# Side-chain choices in a minibinder for a winged helix protein

The target is a winged helix DNA-binding domain-containing protein, and the sequence used here may be just one domain of it. Its binding site combines largely hydrophobic helical surfaces with neighboring loops and an acidic C-terminal tail.

Target sequence: MNDKNAEEDPSFLLGKINRVIHEPGRLMIMAHLAVLDRADFLFLKRQTGLTWGNLSAHISKLEAVGYLDVEKEFVDKKPHTTLHLTDKGRTAFQTYRQRMKHVFEDVVPE

The binder has 77 residues and meets this site with two helices.

Starting design: SFAAAFLTWYKLFYKVAAVLRIYAKAKKLGKKGAKTAKKARKILRKLKKMYREAIKEYEKVAEEAKKEYRKETGEDQ

This is the structural model for those sequences.
Amino acid sequence: MNDKNAEEDPSFLLGKINRVIHEPGRLMIMAHLAVLDRADFLFLKRQTGLTWGNLSAHISKLEAVGYLDVEKEFVDKKPHTTLHLTDKGRTAFQTYRQRMKHVFEDVVPE
Amino acid sequence: SFAAAFLTWYKLFYKVAAVLRIYAKAKKLGKKGAKTAKKARKILRKLKKMYREAIKEYEKVAEEAKKEYRKETGEDQ
């Protein structure tokens, strides 16, 4: 038996998926920031449809693992939060997408 | 919508993983598993089509998000 069979095992493929990114809310956040480079909190809230609390919690998780940076400031005496992917976050998202593509295009038979 | 596209994508992964497991086991059985392998392959082809449609929707919605953000912020560079 060779190692190629181990790489086609669904359990092996599932173990390689980035669990931080593979969550509906965090996936939406990462996908938007990958496209936009930078976005403010309120724009992301409108685009994702997440509640304020859920969005805030997901952003905190992504910040904690180093995938995004949060910039907070005051504009007209109101808090203003801007977000962008770090290099680590951008690379992690690209890797996530490539692994998903591999499963559907290369592992799933014709 | 963007959210709908990603929920579809998220769900497809778990379904394809489950059916791939069935397919792999059936293939190991040779002739005894041929009928099951054929059925699993049919499902996998359908899931592959759904994946391709989800990617097309993502690309479409991503362009709309860029336009909406530039409109809201006045950024056009």

All structures here are computed, and every effect on binding is a model's assessment of a predicted interface, with nothing measured. Each mutant is made from, and compared with, the best design so far, called the current lead. Mutations are always in the binder, and target residues are marked as such.

## The target's tail and the patch around its F43

Q: What happens with L to V at position 20 and E to K at position 72?

A: The mutant underperforms the starting design in silico. On helix 1, L20 reaches target V107 and V108, while the shorter valine keeps only the first. On helix 2, E72 rests against target F43 and forms a salt bridge with target R46; lysine loses both and brings like charges together. Either mutation could be responsible, and neither is kept.

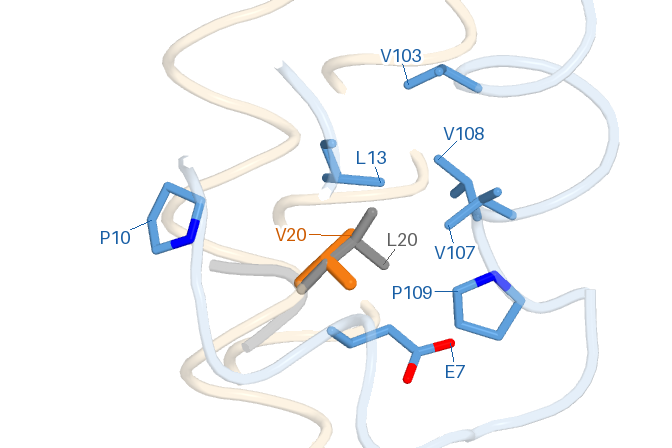
L to V at position 20, near target P10, V107 and V108, with the old side chain gray, the new one orange and target residues blue. Each close-up shows one of several predicted models, with close polar atoms joined by dashes; a bond that most other predictions lack is treated as absent in the text.

Q: How do L to F at position 7 and L to I at position 44 fare?

A: Together they underperform in silico and are dropped. L7 touches target P24, but phenylalanine finds no steady partner. At position 44, isoleucine trades target V108 and P109 for target V107. The salt bridge from binder R52 to target E105 also disappears. Both substitutions are hydrophobic, which suggests that shape matters at one or both positions.

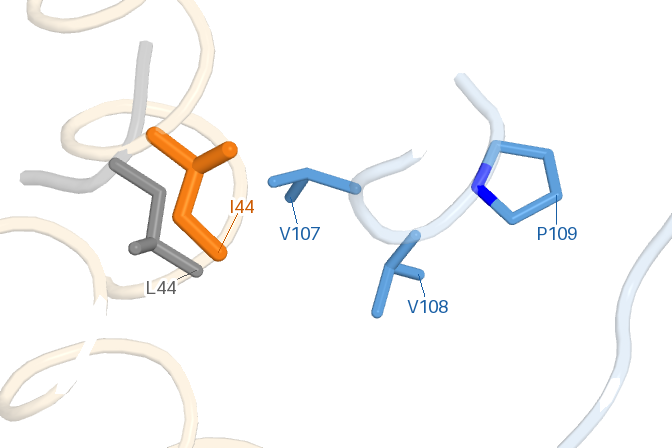
L to I at position 44, beside target V107, V108 and P109.

Q: What does E to F at position 72 do alone?

A: It ties with the current lead in silico and is set aside. The salt bridge to target R46 goes, while the ring lies against target D40, L42 and F43. Binder Y69 gains hydrogen bonds to target D40. The new contacts plausibly offset the lost charge pair.

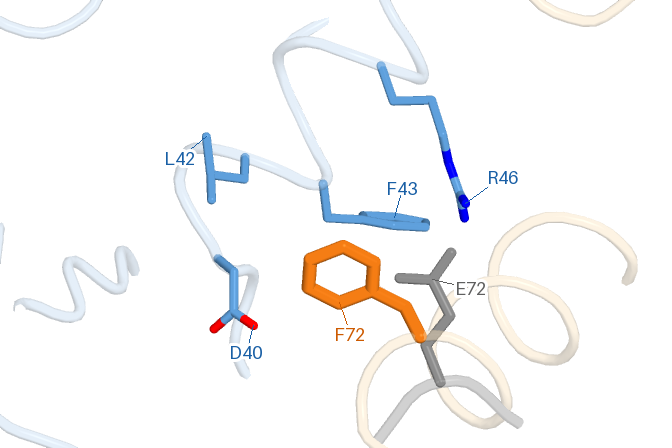
E to F at position 72, among target D40, L42, F43 and R46.

## The face of helix 1

Q: What follows from F to V at position 6?

A: This mutant outperforms the starting design in silico and becomes the current lead. Valine touches the same target residues as phenylalanine: L27, M28 and A31. Around it, binder F2 gains target V35, binder L7 gains target M28 and binder W9 gains target F93, although binder R21 loses target P10. The smaller side chain may let the helix settle more snugly.

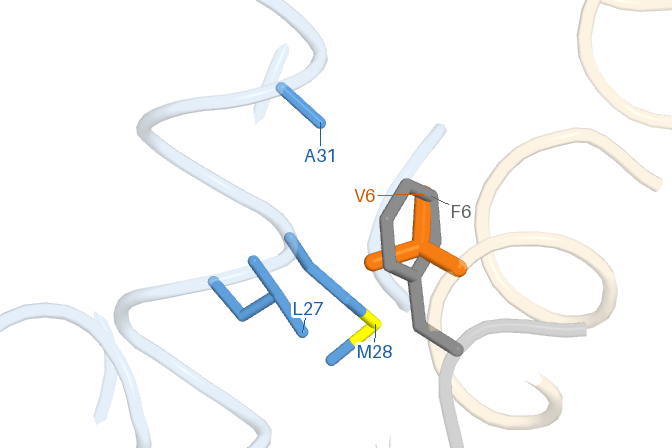
F to V at position 6, facing target L27, M28 and A31.

Q: What about L to F at position 20 with R to T at position 21?

A: In silico, the pair underperforms, so the current lead stays. Phenylalanine retains target P10 and V107 but exchanges target V108 for P109. Position 21 only grazes the target with either side chain. A poorer fit of the ring is a reasonable inference, though the mutations are not tested separately.

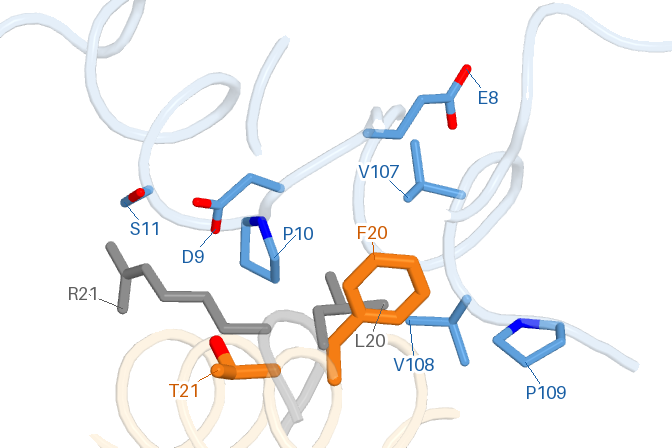
L to F at position 20 and R to T at position 21, near target D9, P10, V107, V108 and P109.

Q: How does the binder respond to F to H at position 13 and Y to Q at position 58?

A: It performs about the same in silico, and neither mutation is kept. Histidine holds on to target H22, M100 and F104 but lacks phenylalanine's contacts with target L14, I17 and V103. Position 58 is marginal before and after. The contacts do not explain why this loss of packing costs so little.

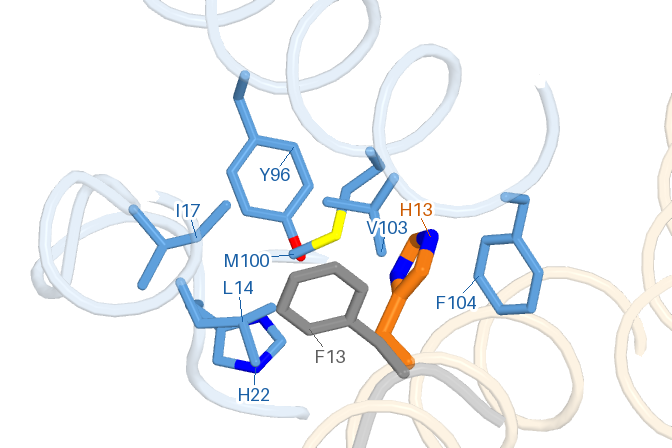
F to H at position 13, with target L14, I17, H22, M100 and F104.

## Where the helices meet the target's tail

Q: What is the effect of R to A at position 41?

A: The mutant is level with the current lead in silico and does not replace it. Arginine lies against target P109 and hydrogen bonds to the backbone of target E110, whereas alanine just brushes the proline. Those arginine contacts appear dispensable.

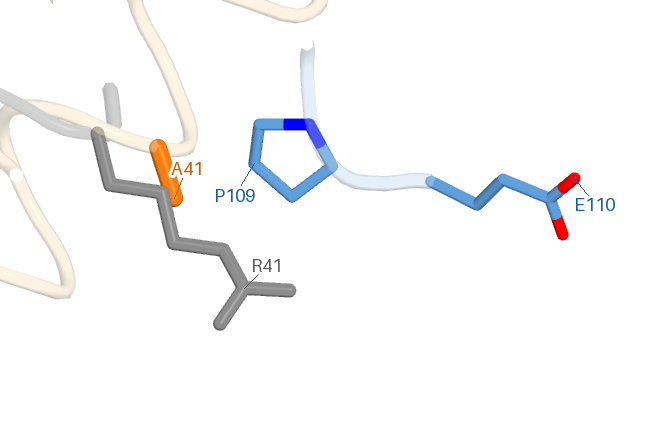
R to A at position 41, beside target P109 and E110.

Q: What comes of L to I at position 20 plus K to V at position 48?

A: This combination underperforms in silico and is discarded. Isoleucine keeps target P10 and V107 and gains target L14, but loses target V108. At position 48, valine still meets target F104 and V108 but no longer reaches target E105, which also loses its salt bridge with binder R52. Removing a long, positive side chain beside an acidic stretch may hurt, as may the altered branching at position 20.

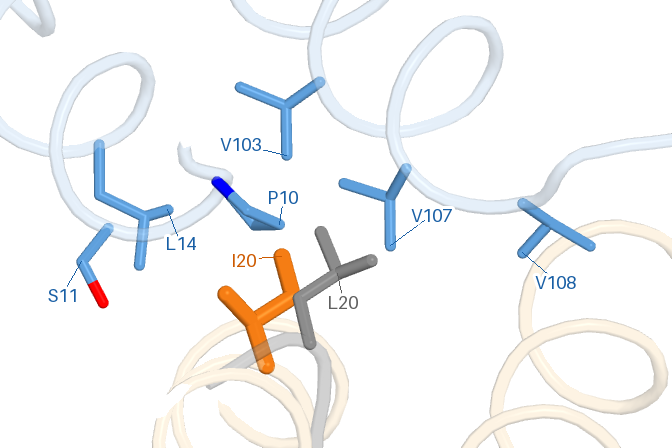
L to I at position 20, near target P10, L14, V107 and V108.

Q: How do L to F at position 12 and R to D at position 41 perform?

A: They underperform the current lead in silico and are not kept. F12 sits more firmly against target F104 than leucine does. D41 still touches target P109 but loses the hydrogen bond to target E110. Since alanine loses that bond without penalty, likelier causes are a negative charge near the acidic tail or the extra bulk at position 12.

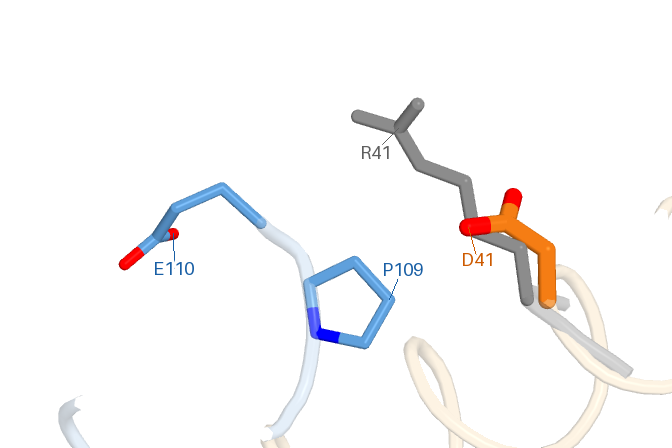
R to D at position 41, beside target P109 and E110.

Q: What does R to K at position 45 change?

A: Performance in silico is essentially unchanged, and arginine stays. Both side chains lie against target E110, and lysine adds a hydrogen bond to its backbone. Either long, positive residue seems to suit this acidic end.

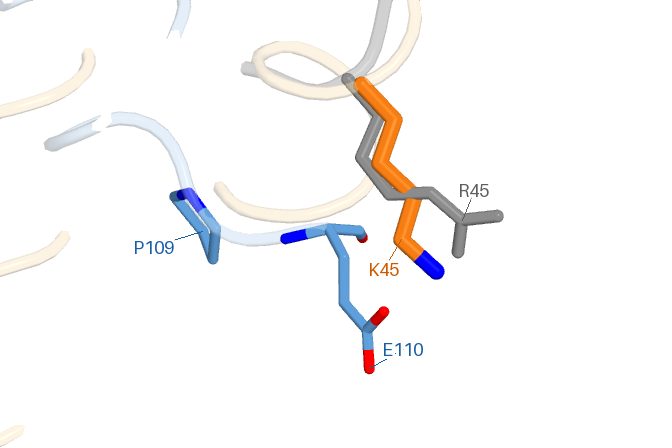
R to K at position 45, next to target P109 and E110.

Q: And K to H at position 48 with E to Q at position 72?

A: The mutant underperforms in silico, leaving the current lead in place. Histidine touches target F104 and hydrogen bonds to its backbone, but gives up target E105 and V108. Glutamine keeps target F43 but, being neutral, cannot form the salt bridge to target R46. Lost reach and lost charge complementarity could both contribute.

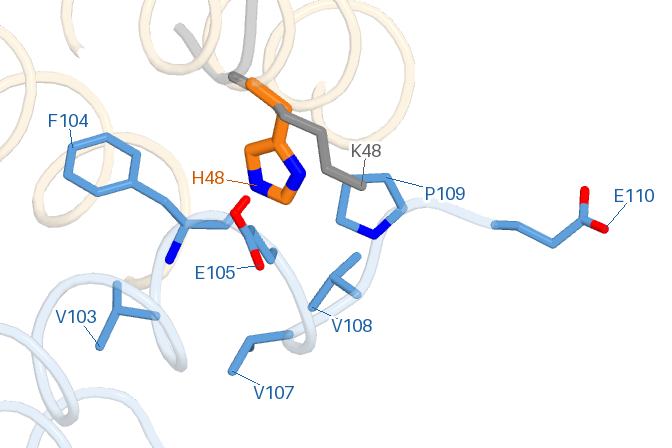
K to H at position 48, with target F104, E105, V108 and E110.

## Around the target's F43 and H22

Q: What happens when W to I at position 9 accompanies E to F at position 72?

A: This mutant outperforms the current lead by a large margin in silico, and both mutations are carried forward. Tryptophan spans target F93, R97 and M100, while isoleucine touches only the methionine. F72 again exchanges the salt bridge for a broad contact with target D40, L42 and F43, and binder Y69 again hydrogen bonds to target D40.

Phenylalanine alone makes no clear difference in the starting design, so it cannot simply take the credit. A smaller residue at position 9 may relieve crowding, or the mutations may cooperate with each other or with binder V6.

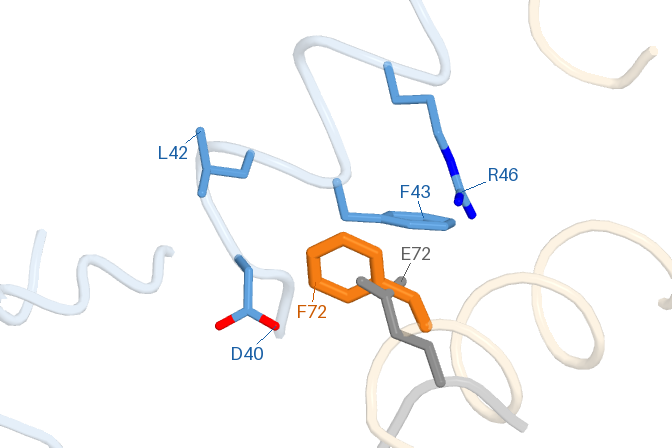
E to F at position 72, among target D40, L42, F43 and R46.

Q: How does A to V at position 65 compare?

A: It matches the current lead in silico and is not adopted. Alanine only skims target L36 and F43, while valine makes fuller contact with target V35 and F43. There seems to be room for a larger side chain, but filling it brings no predicted benefit.

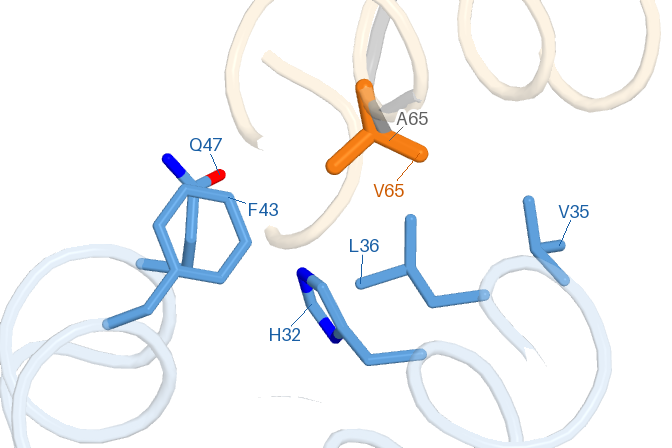
A to V at position 65, near target V35, L36 and F43.

Q: What results from Y to E at position 14 and V to A at position 61?

A: The pair outperforms in silico, and this mutant becomes the current lead. Y14 has no stable target partner, whereas glutamate forms a hydrogen bond with target H22. Position 61 makes no steady target contact in either form. A carboxylate is a good hydrogen bond acceptor for histidine, so the new bond is a plausible cause, but an indirect effect of helix-favoring alanine cannot be excluded.

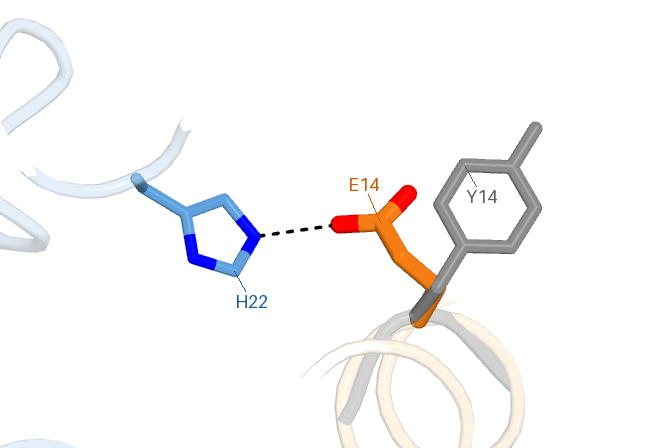
Y to E at position 14, beside target H22.

## Around the target's F104, and the rim of the site

Q: What does V to R at position 16 do?

A: The result in silico is a draw, so valine remains. Valine touches target F104; arginine lies along target V103 and F104 and hydrogen bonds to the backbone of both, and of target V107. Meanwhile binder Y23, R45 and K48 lose contacts with the target's tail, perhaps cancelling the gain.

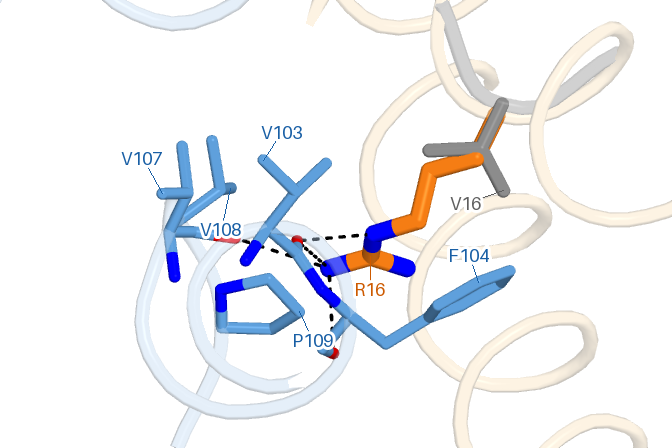
V to R at position 16, with target V103, F104 and V107.

Q: How about R to Y at position 41 with E to A at position 68?

A: In silico the mutant keeps pace with the current lead, which stays. Tyrosine retains target P109 and adds packing and a backbone hydrogen bond at target E110. Alanine retains target F43 but loses glutamate's hydrogen bond to target Q47. The effects may balance, or both may be small.

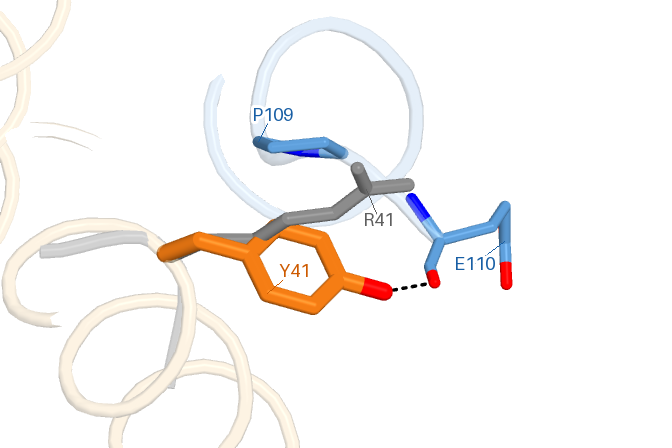
R to Y at position 41, beside target P109 and E110.

Q: What follows from Y to F at position 10 and Y to L at position 51?

A: No clear difference emerges in silico, and neither is retained. F10 preserves the contacts with target H22, P24 and L27 and adds target E23. L51 keeps target F104 but loses target E105. Target F104 also gains binder I55 while losing binder L12 and F13, suggesting that it can be covered in more than one way.

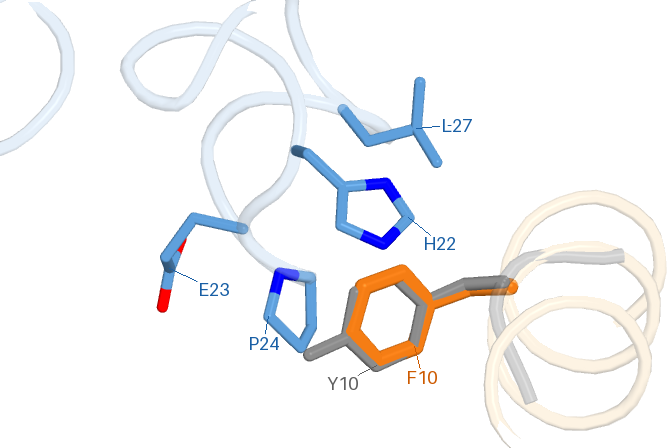
Y to F at position 10, facing target H22, E23, P24 and L27.

Q: What if Y to F at position 10 comes with E to N at position 68?

A: This mutant is on a par with the current lead in silico and is not taken up. Either ring meets target H22, P24 and L27, so the tyrosine hydroxyl appears unnecessary. Asparagine touches target F43 without the hydrogen bond to target Q47, which again looks optional.

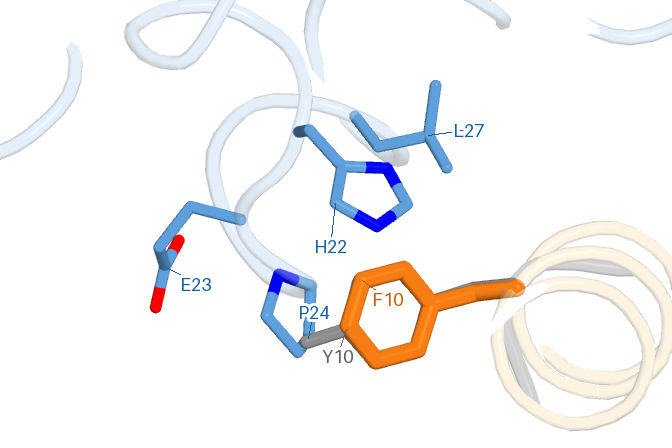
Y to F at position 10, shown with target H22, E23, P24 and L27.

Q: How do A to G at position 3 and Y to F at position 58 fare?

A: They leave performance in silico about where it is, and the current lead stands. Alanine and glycine both only brush target M28 and H32. Tyrosine grazes target A31, F93 and R97, while phenylalanine settles against the arginine. Both positions seem peripheral.

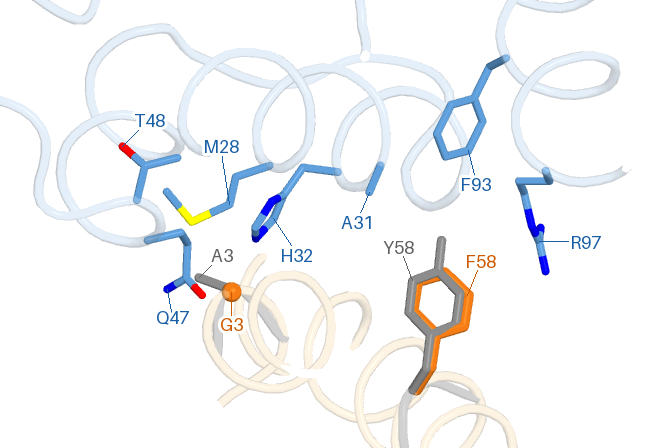
A to G at position 3 and Y to F at position 58, with target M28, A31, H32, F93 and R97.

## The whole interface

The best design overall carries F to V at position 6, W to I at position 9, Y to E at position 14, V to A at position 61 and E to F at position 72. It far outperforms the starting design in silico, and its interface is predicted with confidence.

Final sequence: SFAAAVLTIYKLFEKVAAVLRIYAKAKKLGKKGAKTAKKARKILRKLKKMYREAIKEYEKAAEEAKKEYRKFTGEDQ

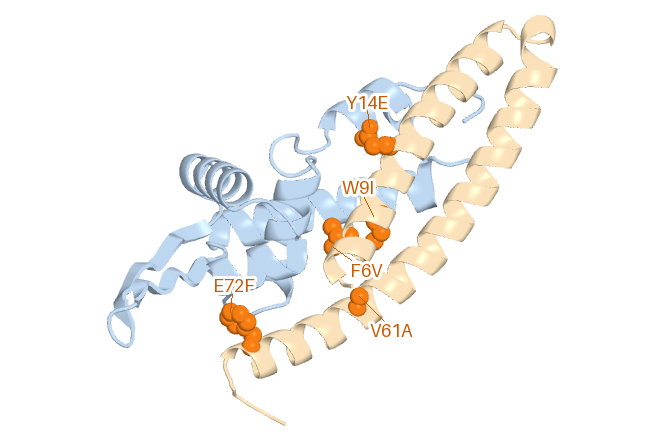
The final complex, with the target pale blue, the binder pale orange and the side chains that differ from the start as orange spheres.

## What this target wants from a binder

The predictions favor a hydrophobic face on helix 1 with carefully sized side chains. Valine is preferred to phenylalanine at position 6, against target L27, M28 and A31. Rings at positions 10 and 13 flank target H22, with some freedom in the choice of ring. Isoleucine at position 9 and a glutamate at position 14 that reaches target H22 both belong to favored mutants, though neither is tested alone.

At the target's tail, the predictions favor keeping leucine at positions 20 and 44 and lysine at position 48, with binder R52 paired to target E105. Every replacement at positions 20, 44 and 48 underperforms in silico, always alongside a second mutation. At the far end of helix 2, the favored arrangement has binder F72 across target D40, L42 and F43, with binder Y69 hydrogen bonded to target D40.

The paired mutants suggest avoiding like charges, such as lysine at position 72 near target R46 or aspartate at position 41 near target E110, and they caution against treating hydrophobic residues as interchangeable. Extra contacts at positions 16, 45 and 65 leave predicted binding about the same, so a new contact is best judged by how the whole interface responds.